# Nanobody mutations at the interface with a PhnB-like protein

The target was a PhnB-like domain-containing protein.

Target sequence: MAPLLNPYLNFDGNAREAMEYYKEVFGGDLNLHTFGEMGGGAGQEYADKIMHGMLTTPDGFTIMGSDGPPGMEYASGNNFAVSLSGEEEDTLRRYWEKLSDGGQVSVPLERQMWGDVFGMCTDRFGVPWMVNISTPQG

Starting nanobody, numbered sequentially along the chain: EVQLVESGGGLVQTGGSLRLSCTASGSISGFVFIGWYRQVPGTQYELVAGITKGDGLMYEDSVKGRFTISRDNAKNTLYLQMNSLKPEDTGMYYCAGLNKLTNKISWGQGTQVTVSS

Structure prediction before any mutation:
């Protein structure tokens, strides 16, 4: 089997909400496995937390995510971003609008000196994104 | 598809010990969760012990302190050390894992553990 690469997103208890949100943004099939479904858990409240989730989008993206086991500590990182790139302006602007809604925009989605439309944001779940819309070469 | 094969079951007296092994046909590190389940006749499967992503350990309350789950990634083998066995530990023990890439659960065929008084 050839290697695969995809984002794996860690959440502190709200992975269901986050992964359902990414399904709204990108569409596709979302499958979630809970700690309770797998027979584990640190009591009744943790049973509904997500052990592993997988979103497969119509555009061919895979996004995985989970809540950590009880007692795991989380820290946000600022040294990465999930990058969305392409020439499909309407689709990428729609993704941007949904991802930036309720989040923090660090670079507004605007045309840059090199010709592409580019923006950066952190979504409402703390995930950093970049969007780059290339002009088709004529 | 990764296949899982259990071994190490048997008949043992109360207070005794057994060590179960589960050997995978592929990489055991490809599971975001892998663990041991047991079924007492007429009941549903219950998780006995498991290893999650990040090496988190999960144990059913009734086996804490008596059972130890571990794995050897180089041998693609999951272990369950069962000490201080009780008659209520009797059942069919299965190895099962949740595959990260396919998001599907693989099950072994089981190994019988019988604890006599």
């Amino acid at each position: 089997m050839a290697p695969l690469l995809n984002p794996y997103l860690n959440f502190d208890g709200n992975a269901r909400e986050a992964m359902e949100y990414y399904k709204e943004v990108f569409g596709g099939d979302l499958n979630l496995h809970t700690f309770g479904e797998m027979g584990g858990g640190a009591g009744q409240e943790y049973a509904d937390k997500i052990m592993h989730g997988m979103l497969t989008t119509p555009d061919g993206f895979t996004i995985m995510g989970s809540d950590g086991p009880p007692g795991m500590e989380y820290a946000s990182g600022n040294n990465f971003a999930v990058s969305l790139s392409g020439e499909e302006e309407d689709t990428l602007r729609r993704y941007w609008e949904k991802l930036s809604d309720g989040g923090q925009v660090s670079v507004p989605l605007e045309r840059q000196m090199w010709g592409d439309v580019f923006g950066m944001c952190t979504d409402r779940f703390g995930v950093p994104w970049m969007v780059n819309i290339s002009t088709p070469q004529g | 598809e990764v296949q899982l094969v259990e071994s190490g079951g048997g008949l043992v007296q109360t207070g005794g010990s057994l060590r179960l092994s589960c050997t995978a046909s592929g990489s055991i590190s490809g599971f975001v969760f892998i663990g041991w389940y047991r079924q007492v006749p007429g009941t549903q499967y219950e998780l006995v012990a498991g290893i999650t992503k990040g090496d988190g350990l999960m144990y059913e309350d009734s086996v804490k302190g008596r059972f130890t789950i571990s794995r050897d990634n180089a041998k693609n083998t999951l272990y369950l050390q069962m000490n201080s066995l009780k008659p209520e530990d009797t059942g069919m023990y299965y190895c099962a894992g949740l595959n990260k890439l396919t998001n599907k659960i693989s099950w072994g065929q089981g190994t019988q553990v019988t604890v006599s008084s």

All structures and binding outcomes described here were computed, and none was measured.

## CDR3 and CDR1 against the target's strands

The first variant carried p.Lys100Leu in CDR3. The original lysine lay against target Tyr8 and Met64, and its backbone hydrogen-bonded to target His52. When the mutation was introduced, the predicted complex was weaker, so the starting design remained the current lead.

Leu100 kept only the Met64 contact, and the nanobody shifted on the target. Binder Phe33 and Tyr37 traded target Met38 for Phe35, binder Met58 reached target Tyr46, and binder Leu47 left target Gly39. The shorter, branched leucine probably could not span the surface that lysine had covered.

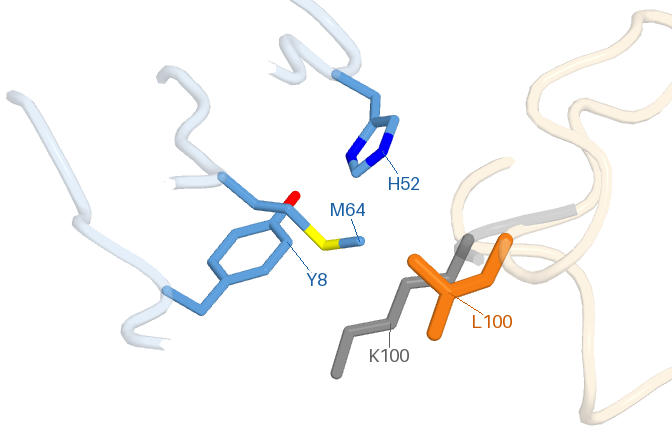
The p.Lys100Leu site, with the old side chain in gray, the new one in orange, and target Tyr8, His52 and Met64 in blue. These views use one predicted model apiece and draw its polar contacts as dashes; only those that persist from model to model count as bonds in the text.

In CDR1, p.Val32Ala trimmed a valine that rested on target His52. This binder was a far weaker predicted hit than the current lead and was dropped. It had no reliable modelled position on the target, so any explanation is an inference, but the missing methyl groups may have left a gap beside the histidine ring.

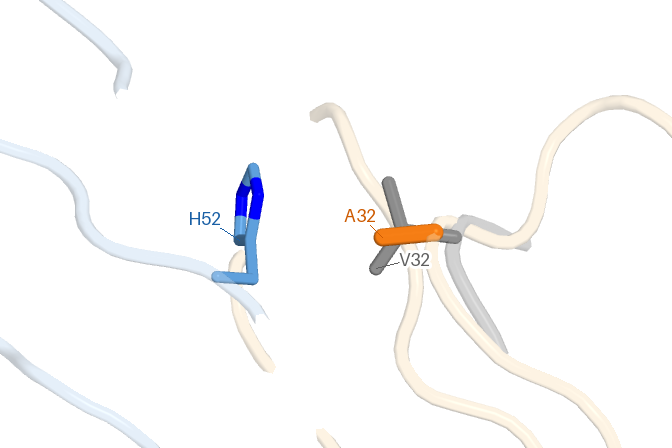
Binder p.Val32Ala beside target His52.

The p.Asn103His mutation replaced a CDR3 asparagine that hydrogen-bonded to the backbone of target Asn31, used its own backbone to bond to target His33, and leaned on target Met54. Engineered into the current lead, it greatly loosened predicted binding and was not kept. No dependable arrangement of the complex emerged. Histidine can also form hydrogen bonds, but its bulkier ring probably could not reproduce the geometry of the small amide.

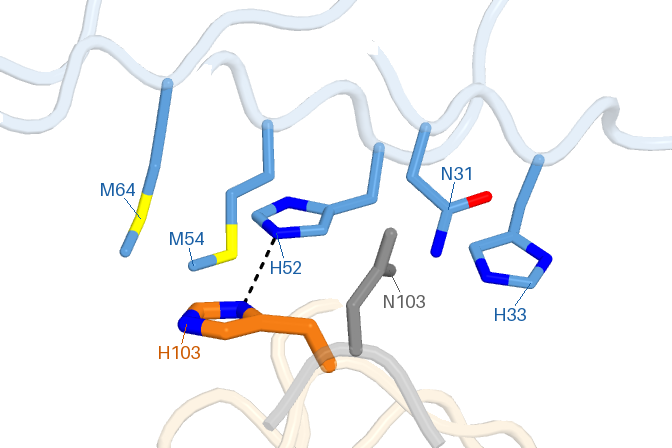
Binder p.Asn103His with target Asn31, His33, His52, Met54 and Met64.

Nearby, p.Leu101Val shortened a side chain that touched target Leu4. The variant's modelled grip neither tightened nor loosened, and the lead kept its leucine. Valine still reached Leu4, which suggests that either aliphatic side chain was enough for this contact.

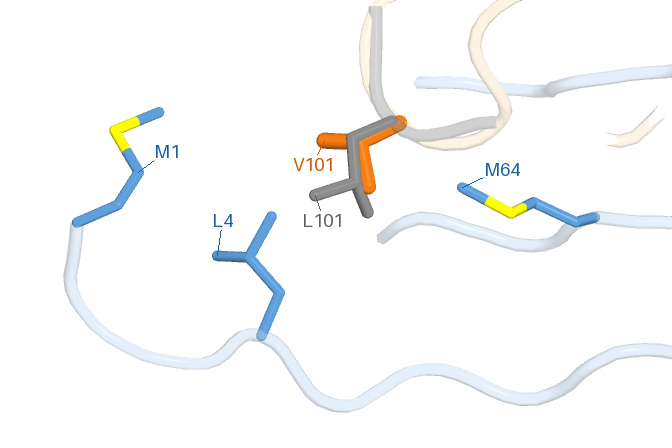
Binder p.Leu101Val near target Met1, Leu4 and Met64.

With p.Lys100Tyr, an aromatic ring replaced the lysine that contacted target Tyr8, His52 and Met64. The computed complex was about as tight as before, and the lead was unchanged.

Tyr100 preserved the Tyr8 and Met64 contacts and the backbone bond to His52, and it also packed against that histidine. Elsewhere, binder Leu98 gained target Met38, while binder Lys53 lost its contact with target Tyr8 and its hydrogen bond to target Asn10. Gains and losses may have balanced, and reach seemed to matter more than positive charge at position 100.

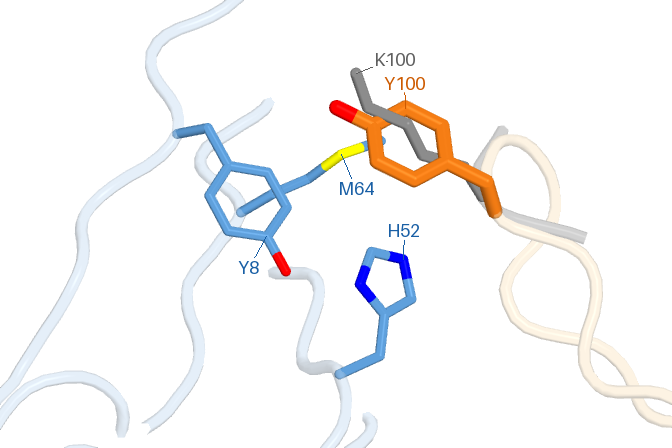
Binder p.Lys100Tyr with target Tyr8, His52 and Met64.

The p.Leu98Pro variant altered a CDR3 leucine seated against target His33 and His52. It came out as a much weaker predicted hit than the current lead and was set aside. The nanobody could not be placed with any certainty. Loss of leucine's fit against the histidines was a likely cause, and proline's constrained backbone may also have distorted the loop.

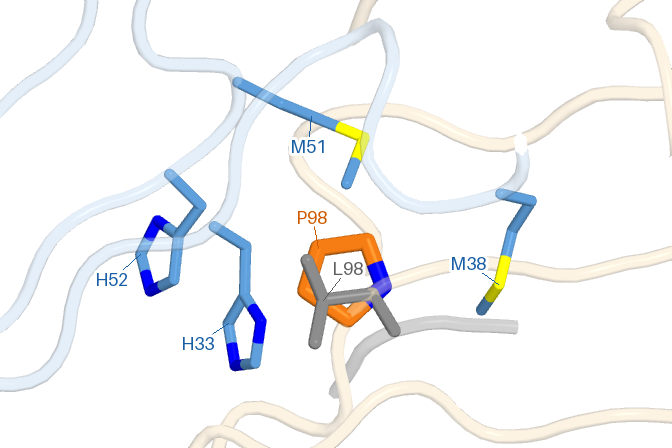
Binder p.Leu98Pro with target His33, Met38, Met51 and His52.

## CDR2 near target Phe35 and Met51

In CDR2, p.Thr52Ile changed a threonine that only grazed target Phe35 and Met51. Built into the current lead, the mutation preserved predicted binding without improving it, so threonine stayed. Ile52 settled against Phe35, Met51 and Pro69 of the target, and binder Lys53 gained a hydrogen bond to target Ser66. Isoleucine is a natural match for such nonpolar neighbors, and the contacts did not explain why it brought no benefit.

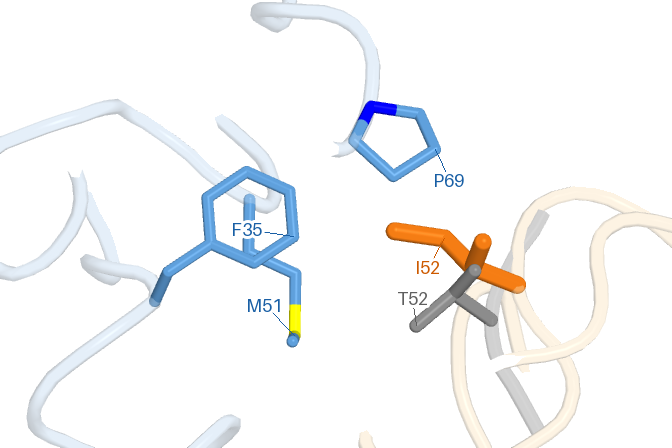
Binder p.Thr52Ile with target Phe35, Met51 and Pro69.

## Around target His33 and His52

The p.Val32Tyr mutation put a large ring where the CDR1 valine had met target His52. The predicted grip loosened sharply, and the variant was discarded. There was no trustworthy binding geometry to inspect, though crowding was a plausible cause. Since alanine had also fared badly, the position seemed to need something close to valine's size.

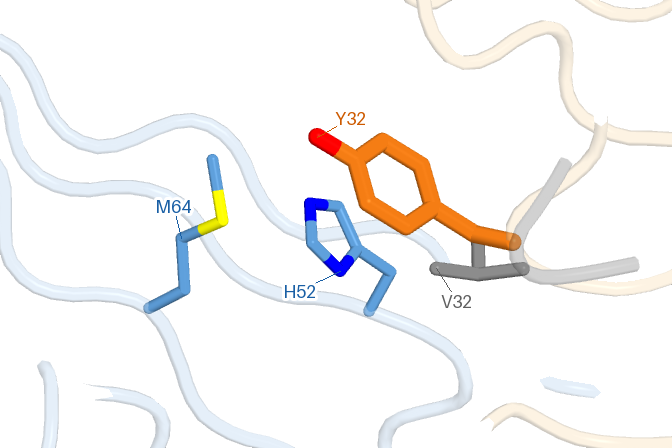
Binder p.Val32Tyr beside target His52 and Met64.

Next, p.Asn103Tyr replaced the asparagine that bonded to target Asn31 and His33 and touched target Met54. With tyrosine introduced, the modelled complex was far weaker, and the lead kept Asn103. The nanobody's placement was again uncertain. Both ring substitutions pointed to the same inference, that a compact amide suited the close approach to the target's backbone.

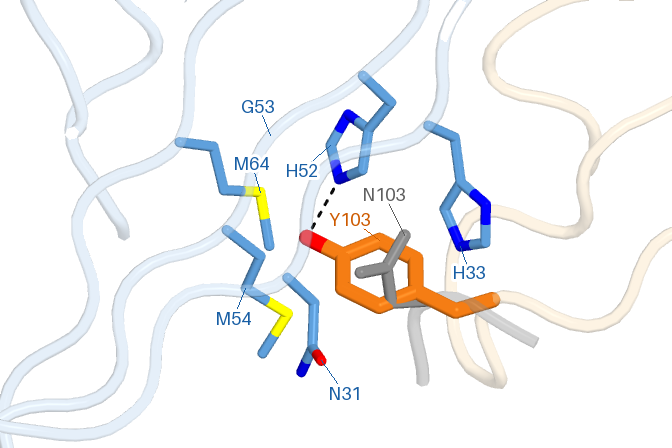
Binder p.Asn103Tyr with target Asn31, His33, His52, Gly53, Met54 and Met64.

The p.Leu98Ile mutation exchanged the leucine lying on target His33 and His52 for its isomer. This binder was a weaker predicted hit than the current lead and was not carried forward. The penalty was smaller than with proline, but no well-defined complex emerged here either. Isoleucine is about as hydrophobic as leucine and branches closer to the backbone, so shape probably made the difference.

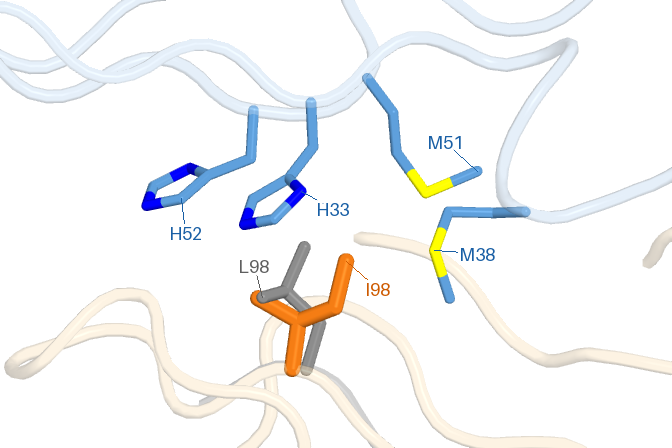
Binder p.Leu98Ile with target His33, Met38, Met51 and His52.

## Along CDR1

The p.Gly30Asp mutation added an acidic side chain at a position with no persistent target contact. Engineered into the current lead, it loosened computed binding, so glycine was retained. Asp30 made no lasting contact either, leaving the loss unexplained by the interface. Glycine allows backbone angles that other residues disfavor, and CDR1 may have relied on that freedom.

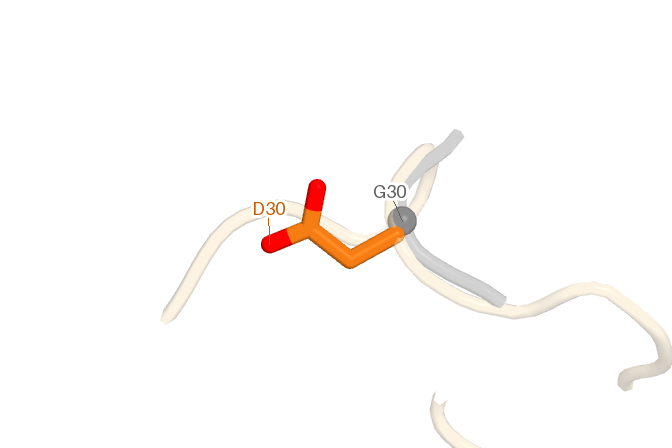
Binder p.Gly30Asp, with no target residue near enough to be drawn.

In p.Phe33Met, a flexible thioether replaced a ring nestled against target Met38 and Met51. The variant's expected grip loosened, and the lead kept phenylalanine. Met33 touched the same methionines, and binder Lys53 even gained a hydrogen bond to target Ser66, so the contact partners alone did not account for the result. A broad, rigid aromatic face may have supported the target's methionines better than another mobile chain could.

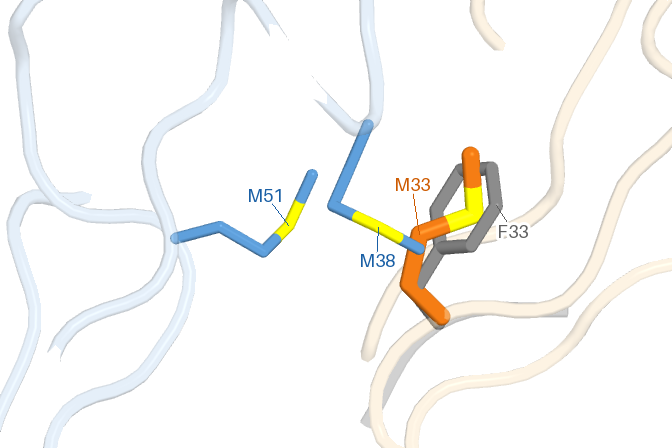
Binder p.Phe33Met with target Met38 and Met51.

## CDR2 positions 56 and 57

The p.Gly56Tyr mutation placed an aromatic side chain on a CDR2 glycine that had no regular contact with the target. When it was introduced, the predicted complex was tighter, and this variant became the current lead. Tyr56 lay against Pro69 and Pro70 in a target loop. Aromatic faces pair well with proline rings, so the gain probably came from covering this additional surface.

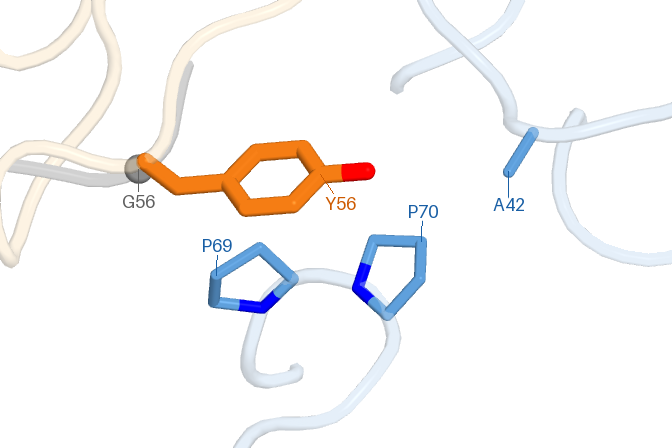
Binder p.Gly56Tyr with target Ala42, Pro69 and Pro70.

On the Tyr56 background, p.Leu57Ile changed the adjacent leucine, which did not consistently touch the target. The binder was a comparable predicted hit to the current lead, and Leu57 was kept. Ile57 likewise found no stable partner. Binder Lys53 lost its hydrogen bond to target Asn10 at no evident cost, suggesting that this bond contributed little.

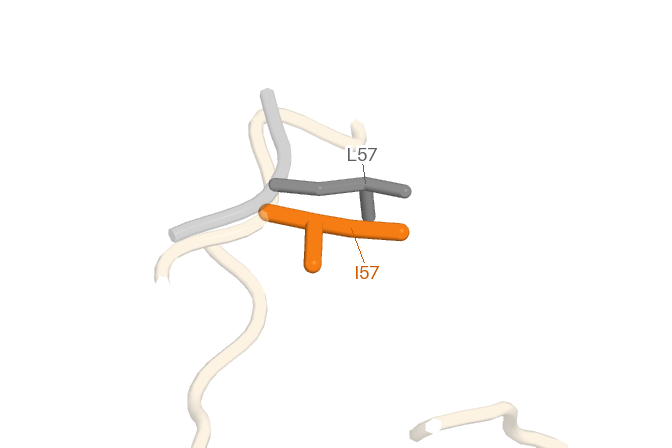
Binder p.Leu57Ile, with no target residue within drawing distance.

## CDR3 beside target His33

The p.Leu98Tyr mutation enlarged the leucine that, in the current lead, rested on target His33. It severely loosened modelled binding and was rejected. No credible docked arrangement was obtained, but tyrosine may have been too large for the space. Together with proline and isoleucine, it suggested a site that depended on leucine's particular shape.

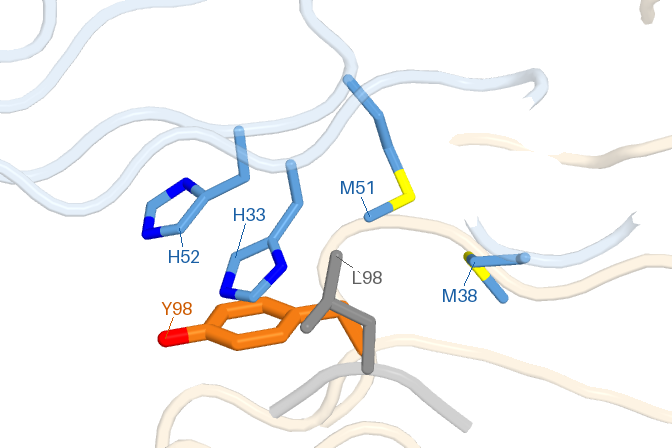
Binder p.Leu98Tyr with target His33, Met38, Met51 and His52.

## CDR2 and the target's Pro69 loop

With p.Tyr56Ser, a small hydroxyl-bearing residue replaced the ring that covered target Pro69 and Pro70. The computed grip loosened, so Tyr56 stayed. Serine still touched Pro69 but no longer reached Pro70. This supported the idea that tyrosine helped through its broad ring, for which a hydroxyl on a short side chain could not substitute.

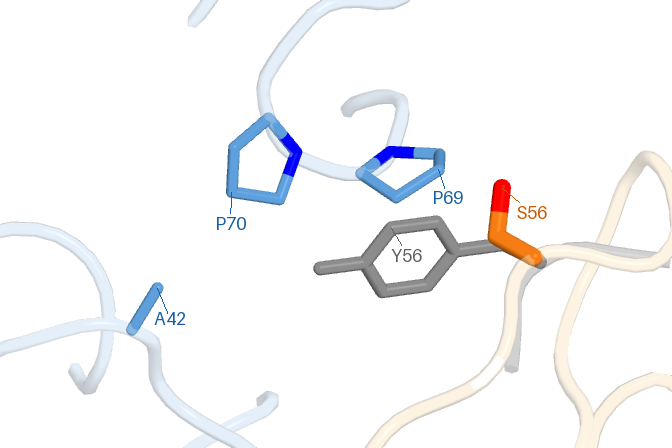
Binder p.Tyr56Ser with target Ala42, Pro69 and Pro70.

The p.Gly54Asp mutation changed another CDR2 glycine without a sustained target contact. Once it was introduced, the complex was predicted to be tighter, and the variant carrying both Asp54 and Tyr56 became the current lead.

Asp54 tucked against target Pro69 and Met72. Binder Lys100 also gained packing against target His52, while binder Lys53 lost its hydrogen bond to target Asn10. No salt bridge appeared for the aspartate, so the benefit may have come from added surface contact or a steadier CDR2 loop more than from charge.

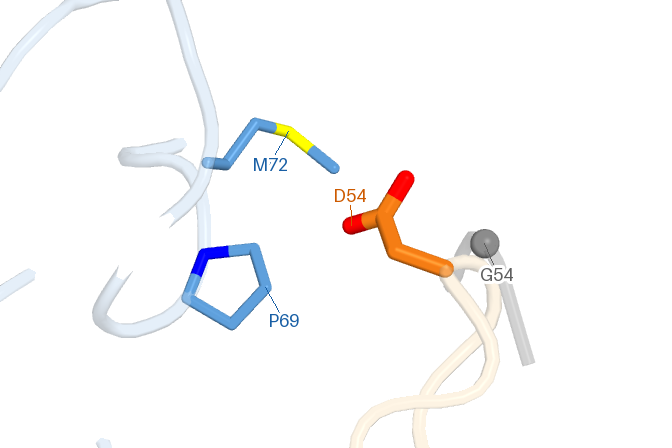
Binder p.Gly54Asp with target Pro69 and Met72.

## CDR3 beside target Tyr8 and Met64

The p.Lys100Asn mutation shortened the lysine that now lay along target Tyr8, His52 and Met64 and bonded to His52 through its backbone. This binder was a weaker predicted hit than the current lead, so lysine remained. Asn100 held the backbone hydrogen bond but lost all of the packing. Across this position, lysine and tyrosine reached target Tyr8 while leucine and asparagine did not, making side-chain reach the likeliest explanation.

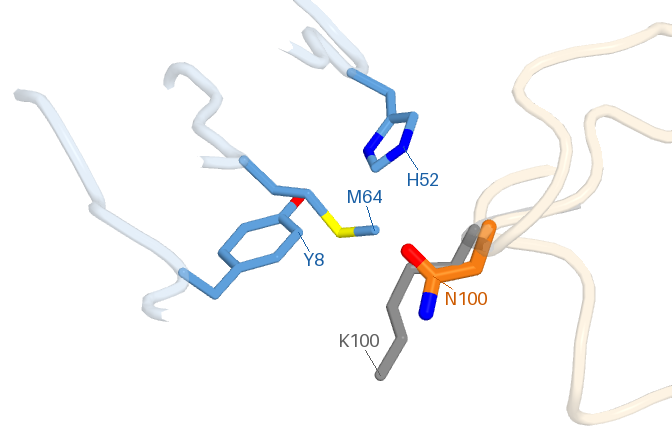
Binder p.Lys100Asn with target Tyr8, His52 and Met64.

## The whole interface

The best design overall was p.Gly54Asp/p.Gly56Tyr. Its predicted binding was far better than that of the starting nanobody, although confidence in the modelled interface was only moderate.

Final sequence: EVQLVESGGGLVQTGGSLRLSCTASGSISGFVFIGWYRQVPGTQYELVAGITKDDYLMYEDSVKGRFTISRDNAKNTLYLQMNSLKPEDTGMYYCAGLNKLTNKISWGQGTQVTVSS

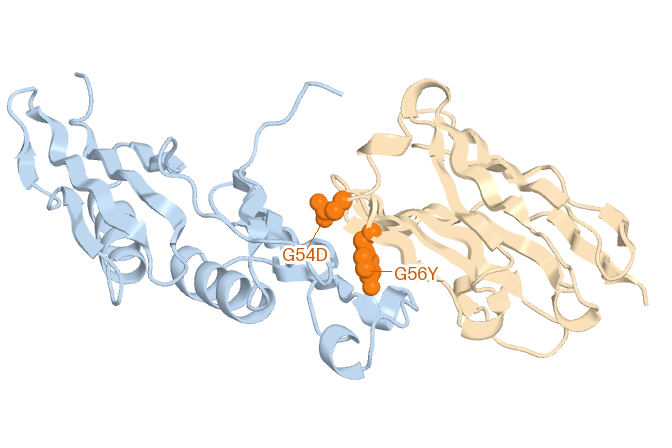
The whole final complex, with the target in pale blue, the binder in pale orange and the p.Gly54Asp/p.Gly56Tyr side chains as orange spheres.

Against the target's strands, the predictions favored closely fitted binder residues: a medium-sized Val32 on target His52, Leu98 on target His33, and a compact Asn103 hydrogen-bonded to target Asn31 and His33. Binder position 100 needed a side chain long enough to cover target Tyr8 and Met64, as lysine and tyrosine were. Aromatic binder Phe33 was preferred against target Met38 and Met51. Binder Tyr37, Leu47, Met58 and Ile105 contacted the target from Met38 to Gly40, and binder Lys53 touched target Tyr8, but these were never mutated.

The predicted gains lay in CDR2, where Asp54 and an aromatic Tyr56 extended the interface over target Pro69, Pro70 and Met72. Binder positions 52, 57 and 101 tolerated the aliphatic swaps tried without benefiting from them. The predictions argued against shrinking or greatly enlarging the binder's Val32, reshaping Leu98, putting rings at 103, shortening 100, removing the rings at 33 or 56, and replacing Gly30 with aspartate.